The binder in this example, a nanobody of 115 residues, covered a largely helical surface of a glyoxalase from a Saprospirales bacterium. That surface comprised a helix bearing both nonpolar and polar side chains, a neighbouring stretch with charged residues, and the C-terminal end of the chain.

Target sequence: MIRKETIAALRPDIPSIKRLESMTDIEKFQNDVIRPILKYQHDVIVGYAISKAVNRNSKFPNLIAIEKERYLDKVTLKDSKIKQELNGMVLGLMTVEEMNKYLAIESEYKRRINTMIRERIVSTF

Starting nanobody sequence: QVQLQESGGGLVQAGGSLRLSCAVSGISHIFVLSYWYRQAPGKQRELVAIIVLIVLQYYADSAKGRFTISRDNTKNTVYLQMDNLKPEDTAVYYCNAQRNRKDYWGQGTQVTVSS

A model of the two together, with the target as the first chain:
Amino acid sequence: MIRKETIAALRPDIPSIKRLESMTDIEKFQNDVIRPILKYQHDVIVGYAISKAVNRNSKFPNLIAIEKERYLDKVTLKDSKIKQELNGMVLGLMTVEEMNKYLAIESEYKRRINTMIRERIVSTF
Amino acid sequence: QVQLQESGGGLVQAGGSLRLSCAVSGISHIFVLSYWYRQAPGKQRELVAIIVLIVLQYYADSAKGRFTISRDNTKNTVYLQMDNLKPEDTAVYYCNAQRNRKDYWGQGTQVTVSS
Repeated sequence: MIRKETIAALRPDIPSIKRLESMTDIEKFQNDVIRPILKYQHDVIVGYAISKAVNRNSKFPNLIAIEKERYLDKVTLKDSKIKQELNGMVLGLMTVEEMNKYLAIESEYKRRINTMIRERIVSTF
Repeated sequence: QVQLQESGGGLVQAGGSLRLSCAVSGISHIFVLSYWYRQAPGKQRELVAIIVLIVLQYYADSAKGRFTISRDNTKNTVYLQMDNLKPEDTAVYYCNAQRNRKDYWGQGTQVTVSS
């Protein structure tokens, strides 16, 4: 099975996405590519981030949700190595064509991916 | 509705063993963080063990070397194996997990260790 077909086949449906005719190309790429990859990668992304937080601070699991969120924002997701590895979990599941679109406006897509990763992790606690 | 249900508690003599189960229903994917807590009469609820995914485990000092937390994702169930039980382990044991800033708790299972 060729990689492009495998990548397309693993992507889950996201029924909650509202598809508007007024969506920009950026919003369309977010909804068609980034959000399905994030959903597919959910366990890997969240498990990695939470394991990193617990390994650095063994009291992390005992924090209330707002304090976990603060620690994530101020410590875990400030670590450049952790951020790059999390981004790689998303970028690595793009097709070549999708990577070309990503690279064309890389800074904007990277910021959006970082925000969506953060929100996904926060949703688990 | 998401539900957590503990089972496996009971009466056991000191030195004995029990295995607690926490069955999770009403959700299509697993919790990343799952916990066992216990509460003895007149005391505050205290952490016993944590599991992150299926391979990373953390224990309170009172549980280390005697208790083992594990998870079976195919059954969506979290376990606490308790060995070499002591009267001080007598408590109601609760499983706990978090998602979307909500805490989910089971109703608890009584563990009583006689001397």

Residues are numbered sequentially along each chain, not by an antibody convention. All structures and outcomes described here came from computational prediction of the complex and its interface, and none was measured.

At the outset, the nanobody's CDR1 and CDR2 loops lay against target V46, I50, S51, V54 and P61, with binder Y35 hydrogen-bonding to target K68. CDR3 reached the target's C-terminus, and its R101 formed a salt bridge with target E69. This sequence served as the initial working design, the best so far, from which each variant was made and against which it was compared.

The substitution L53→R, in CDR2, was likely a wash. The leucine had only grazed target D43 and G47, whereas the arginine lay against D43 and formed a salt bridge with it. The nanobody also shifted, gaining contact with target T124 and losing the contact between its L56 and target S51. An exposed salt bridge must compete with water, which may explain why it brought no clear benefit. The working design was unchanged.

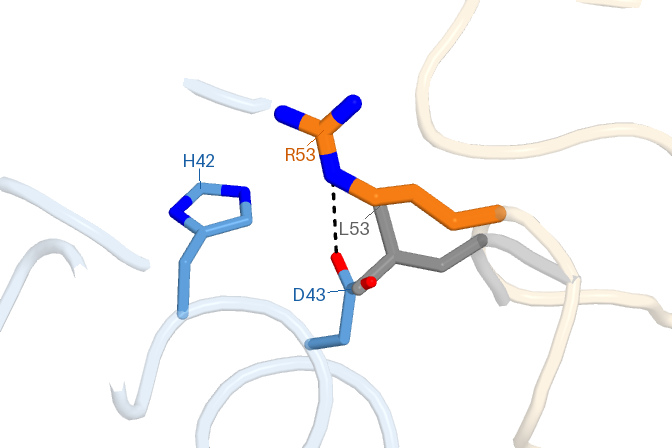
L53→R near target H42 and D43, with the old binder laid onto the new pose, the old side chain gray, the new one orange and target residues blue. In every panel, a dashed line is a polar contact in that particular model; the discussion ignores those that don't recur across predictions.

The variant combining L53→G and L56→F, set against the working design, was predicted to be a much stronger binder. Glycine 53 only brushed target D43, while position 56 moved from target S51 to G47. A glycine in a helix leaves a shallow hollow, a plausible seat for a flat aromatic ring. The whole nanobody shifted too: its L33 left target I50 for T124, and its framework residue Y37 gained hydrogen bonds to target K68 and the backbone of P61. The gain could not be assigned to either substitution alone, and both entered the working design.

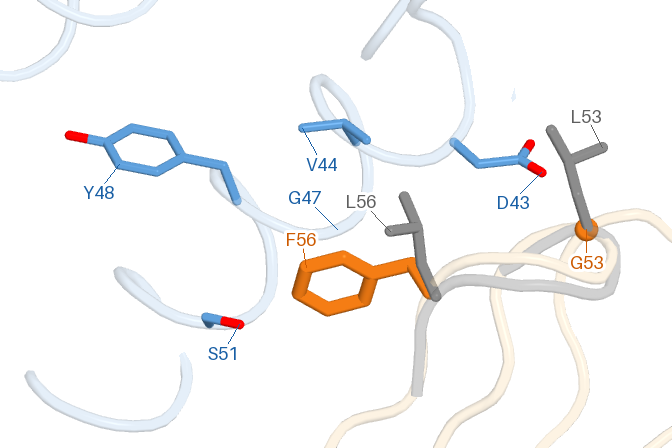
L56→F and L53→G near target D43, V44, G47, Y48 and S51, with the old binder laid onto the new pose.

Relative to the new working design, Q98→E with N100→G in CDR3 made the predicted interaction much weaker. The glutamine had rested on target A65, and the glutamate kept that contact while adding a salt bridge to target K68. Position 100 retained its backbone hydrogen bond to target F125, which needs no side chain. These contacts did not explain the loss, and the pair was discarded.

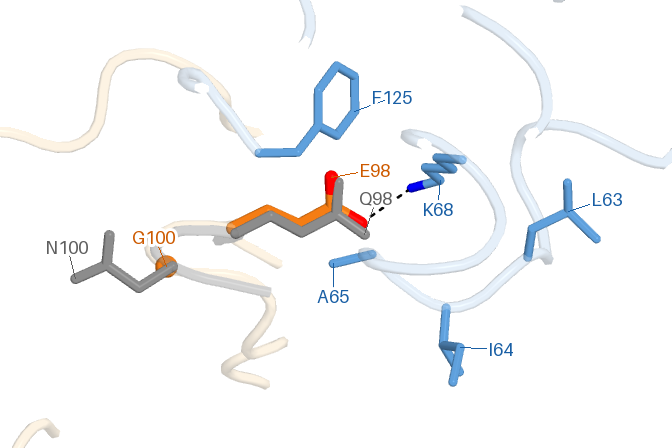
Q98→E and N100→G near target A65, K68 and F125.

V52→D together with N100→D was likely a large setback. Binder V52 had sat against target D43 and V46, and N100 had bonded to the backbone of F125, but the variant could not be placed reliably on the target. An aspartate at 52 would replace a nonpolar contact with a negative charge beside D43, and one at 100 would lie near the end of the target chain, itself a carboxylate. Either could have been responsible, and neither was kept.

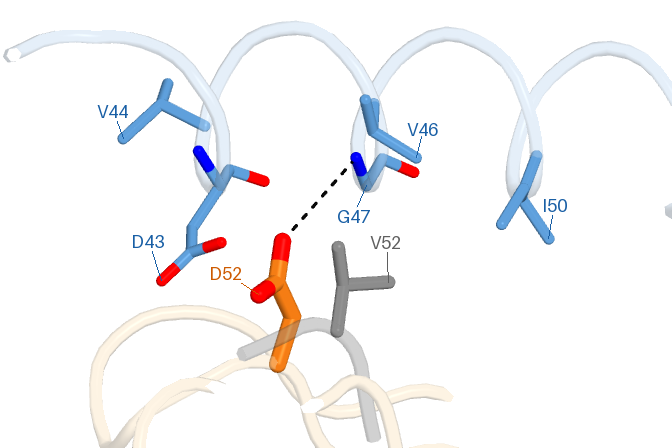
V52→D near target D43, V44, V46, G47 and I50.

The variant with Q98→E alone, set against the working design, was a much weaker binder in the prediction. The salt bridge to target K68 appeared again, and binder L33 regained target I50. However, binder V32 lost target T124, and binder D103 lost its hold on target I64 and A65. In this background, the new ion pair apparently failed to repay the disturbance around it, and glutamine stayed.

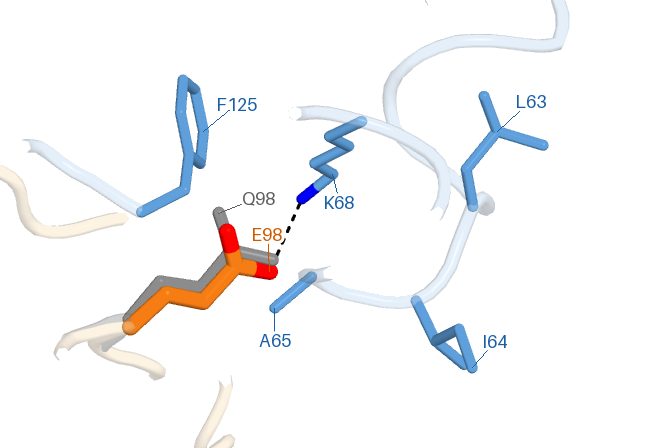
Q98→E near target I64, A65, K68 and F125.

Relative to the working design, Y58→I in CDR2 made the modelled interaction stronger. The tyrosine had lain over target S51 and V54 and hydrogen-bonded to N55. The isoleucine gave up V54 and N55 but settled against I50 and S51, while binder F56 gained contact with target V44. A compact, branched side chain probably fitted this nonpolar part of the helix more closely, outweighing the lost hydrogen bond. I58 joined G53 and F56 in the working design.

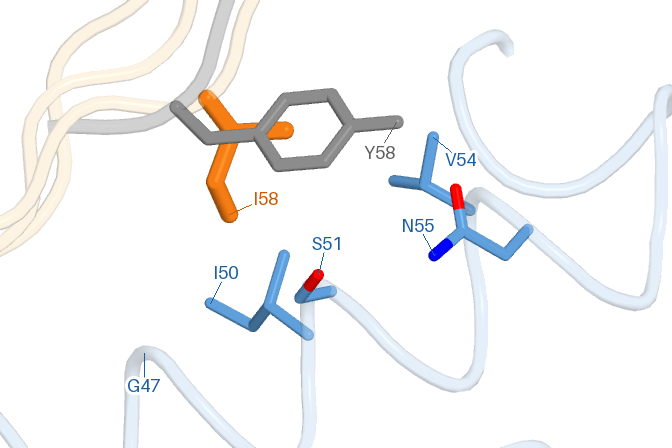
Y58→I near target G47, I50, S51, V54 and N55.

I58→T with R101→K was likely a severe setback, and no dependable binding arrangement emerged. Threonine would put a hydroxyl where isoleucine had met target I50. Lysine would keep the positive charge but lack the broad guanidinium group of R101, a residue that had lain along target I66 and paired with E69. Both changes look conservative, yet together they were not tolerated, and both were dropped.

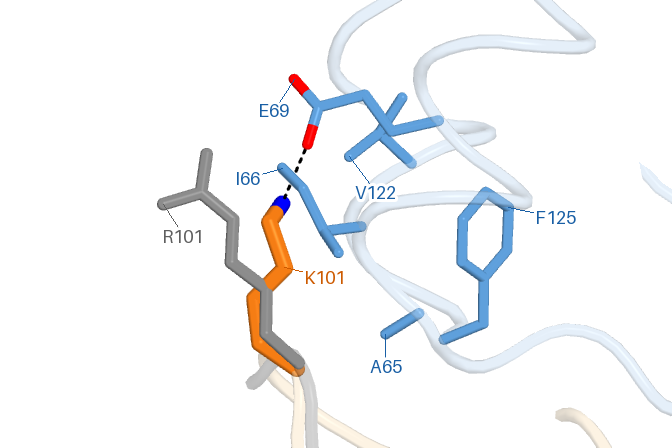
R101→K near target A65, I66, E69 and F125.

The variant carrying I30→G and N100→G was predicted to bind about as well as the working design. Position 30, in CDR1, had no lasting contact with the target before or after. Glycine 100 stayed loosely near target F125 but lost the backbone hydrogen bond. Neither original side chain appeared essential, although removing them offered no reason to change the working design.

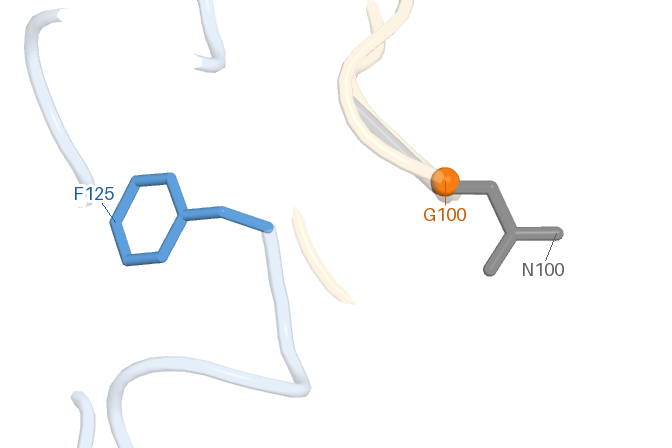
N100→G near target F125.

Relative to the working design, S34→G with Q98→E weakened the predicted interaction. Glutamate 98 again added a salt bridge with target K68 to its contact with A65, while neither serine nor glycine at 34 held the target. Glycine might have loosened the backbone between binder L33 and Y35, both interface residues, but the contacts themselves gave no explanation. The pair was rejected.

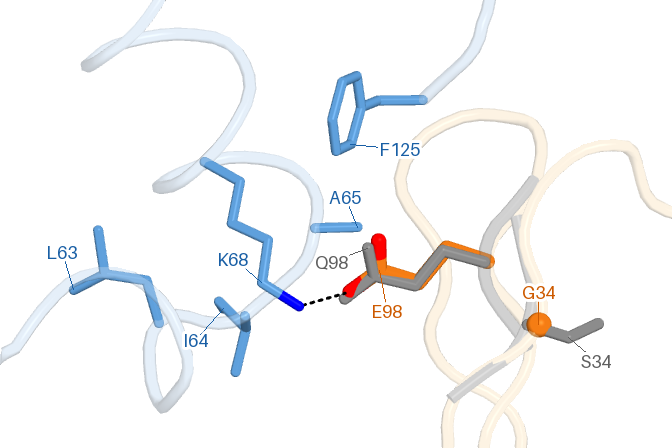
Q98→E and S34→G, with target A65, K68 and F125 among the residues drawn.

Q98→E with N100→G, now in the design containing I58, was likely a wash. The glutamate paired with target K68, and the glycine preserved the backbone bond to target F125. The same pair had fared much worse when binder position 58 was tyrosine, despite the same local contacts, so its effect seemed to depend on the background. It was not adopted.

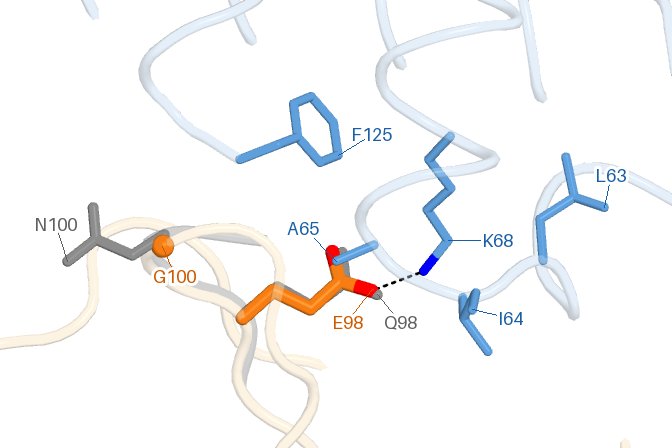
Q98→E and N100→G beside target I64, A65, K68 and F125.

The variant with F56→M and D103→Y, set against the working design, was computed to be a far weaker binder, with no trustworthy placement on the target. Flexible methionine replaced the ring that had covered target V44 and G47. In CDR3, bulky tyrosine replaced an aspartate that had fitted against target I64 and A65 and hydrogen-bonded to the A65 backbone. With separate parts of the interface altered at once, the cause remained open, and neither substitution was retained.

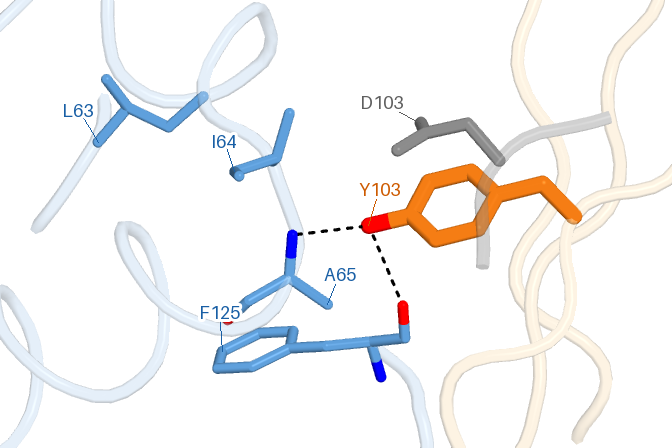
D103→Y near target L63, I64, A65 and F125.

Relative to the working design, Q98→E by itself left the predicted interaction neither stronger nor weaker. The salt bridge to target K68 formed once more, this time without the losses seen in the Y58 background. Since K68 already had hydrogen-bonding partners in binder Y35 and Y37, another partner may have added little. The result also pointed to S34→G as the liability in the earlier pairing of those substitutions. Q98 remained.

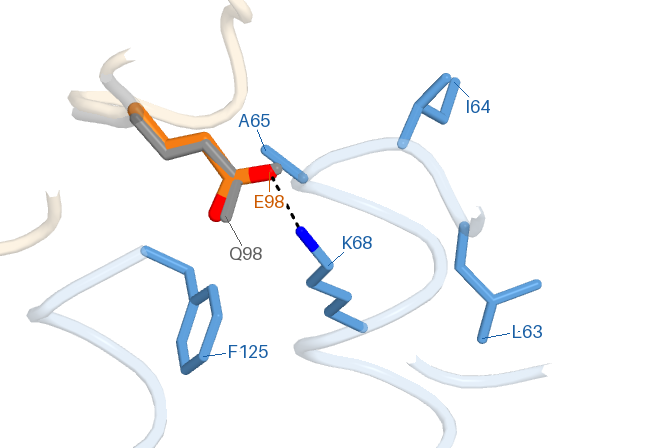
Q98→E beside target L63, I64, A65, K68 and F125.

I54→Y with I58→P, both in CDR2, was likely a major setback, leaving the nanobody's position on the target uncertain. Binder I54 had made only glancing contact with target D43, whereas I58 had fitted against I50 and S51. Proline restricts the backbone and lacks an amide hydrogen, so it could have distorted the strand, although the larger tyrosine might also have interfered. Both were discarded.

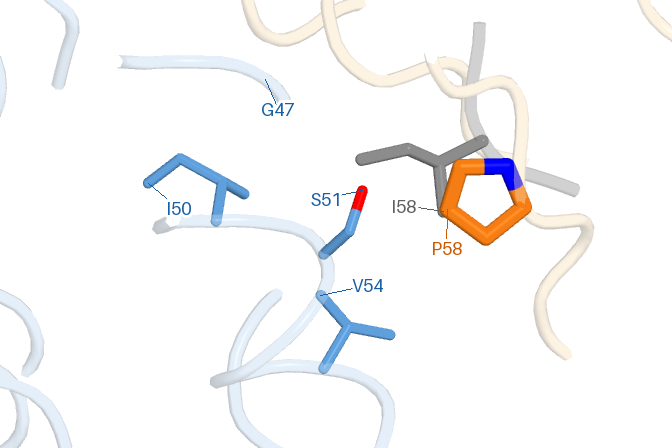
I58→P near target G47, I50, S51 and V54.

The R99→G variant, set against the working design, was predicted to bind much more weakly. Both arginine and glycine merely skirted target T124 and F125, so the differences lay elsewhere. Binder Q98 swung from target A65 toward K68 and F125, while Y37 lost its hydrogen bond to K68 and Y35 no longer lay against it. The arginine may have helped hold CDR3 in shape, and it was kept.

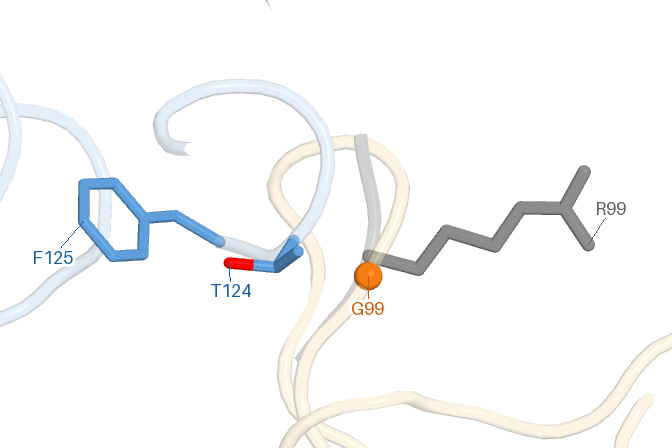
R99→G near target T124 and F125.

Relative to the working design, D103→E made the computed interaction weaker. The glutamate kept the aspartate's contacts with target I64 and A65, including the hydrogen bond to the A65 backbone. Although binder L33 gained target I50, Y35 lost its hydrogen bond to target K68, and N100 lost its bond to F125. Accommodating the extra methylene probably nudged these neighbours out of position. Aspartate was retained.

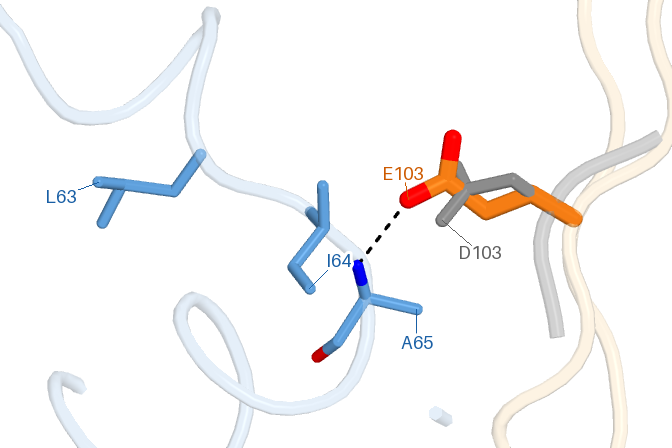
D103→E near target L63, I64 and A65.

V32→I, in CDR1, was likely a wash. Both side chains rested on target T124, and the added carbon found no new partner. The site seemed to accept either branched nonpolar residue without rewarding the larger one, so valine stayed.

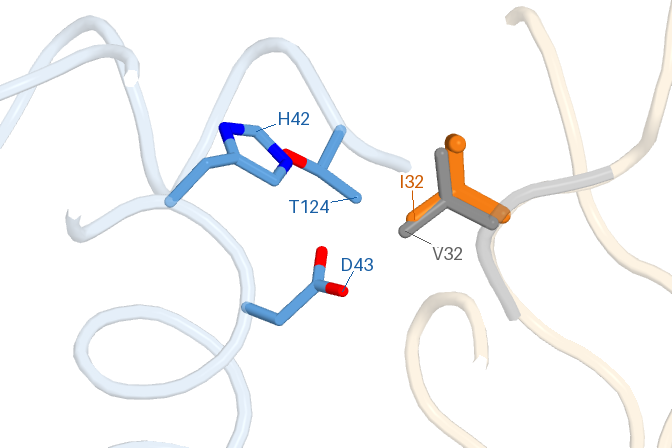
V32→I near target H42, D43 and T124.

The variant with Y35→N and N100→G was predicted to be a much weaker binder than the working design. The tyrosine had both lain against target K68 and hydrogen-bonded to it, whereas the shorter asparagine made no persistent target contact. Binder Q98 picked up a hydrogen bond to K68, L33 moved from target T124 to I50, and glycine 100 still bonded to F125. Because N100→G had been tolerated in this background, loss of the tyrosine was the likelier cause, though it was not tested alone. The pair was rejected.

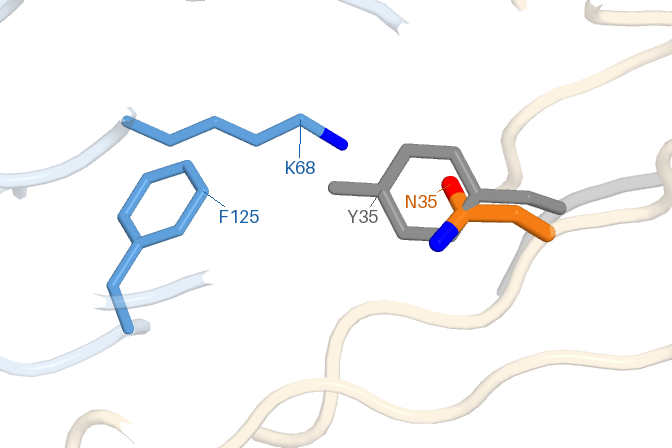
Y35→N near target K68 and F125.

Relative to the working design, D103→V made the predicted interaction much weaker. Valine cannot accept a side-chain hydrogen bond from the backbone of target A65, and it lost steady contact with both I64 and A65. Binder V32 also left target T124, L33 left F125, and Y35 no longer rested on K68, with new contacts elsewhere evidently failing to compensate. Together with the glutamate result, this suggested that position 103 needed both a hydrogen-bond acceptor and a short reach. Aspartate again stayed.

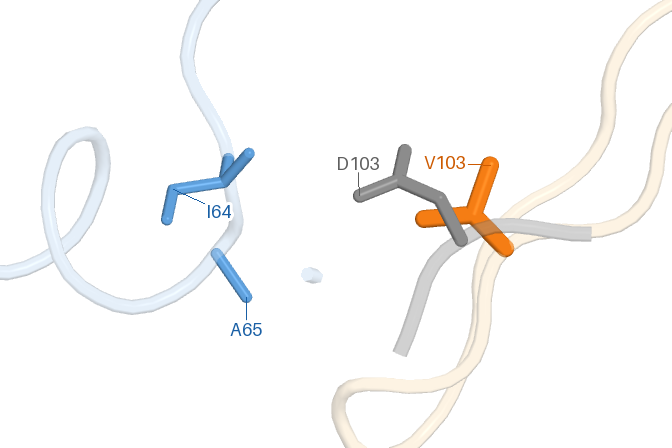
D103→V near target I64 and A65.

The best design overall therefore carried L53→G, L56→F and Y58→I, all in CDR2. It was predicted to bind far more strongly than the starting nanobody, and its interface was modelled with confidence.

Final nanobody sequence: QVQLQESGGGLVQAGGSLRLSCAVSGISHIFVLSYWYRQAPGKQRELVAIIVGIVFQIYADSAKGRFTISRDNTKNTVYLQMDNLKPEDTAVYYCNAQRNRKDYWGQGTQVTVSS

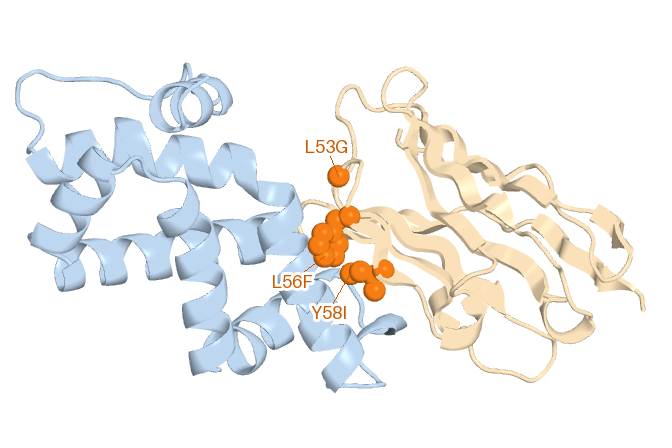
The whole final complex, with the target pale blue, the binder pale orange and the side chains that differ from the start shown as orange spheres.

Along the target helix from D43 to S51, the predictions favored close nonpolar packing: binder V52 against D43, V46 and G47, an aromatic ring at 56 over V44 and G47 accompanied by glycine at 53, and isoleucine at 58 against I50 and S51. Around target P61 and K68, the favored design offered tyrosines at 35 and 37, supported by L47 on P61. In CDR3, it used a short aspartate at 103 to bond to the A65 backbone and arginine at 101 to pair with E69. The target's C-terminal T124 and F125 were met by nonpolar binder V32 and L33 and by the backbone of binder positions 100 and 101.

The predictions argued against lengthening D103 or making it nonpolar, and against glycine at 99 and probably at 34, even though those positions had little or no direct contact. Shortening Y35, placing polar residues or proline in the CDR2 patch, and replacing F56 or R101 were also suspect, though seen only in combinations. Added salt bridges to target D43 or K68 brought no predicted gain. What the models favored was a closer fit to the helix that left the hydrogen bonds around A65 and K68 intact.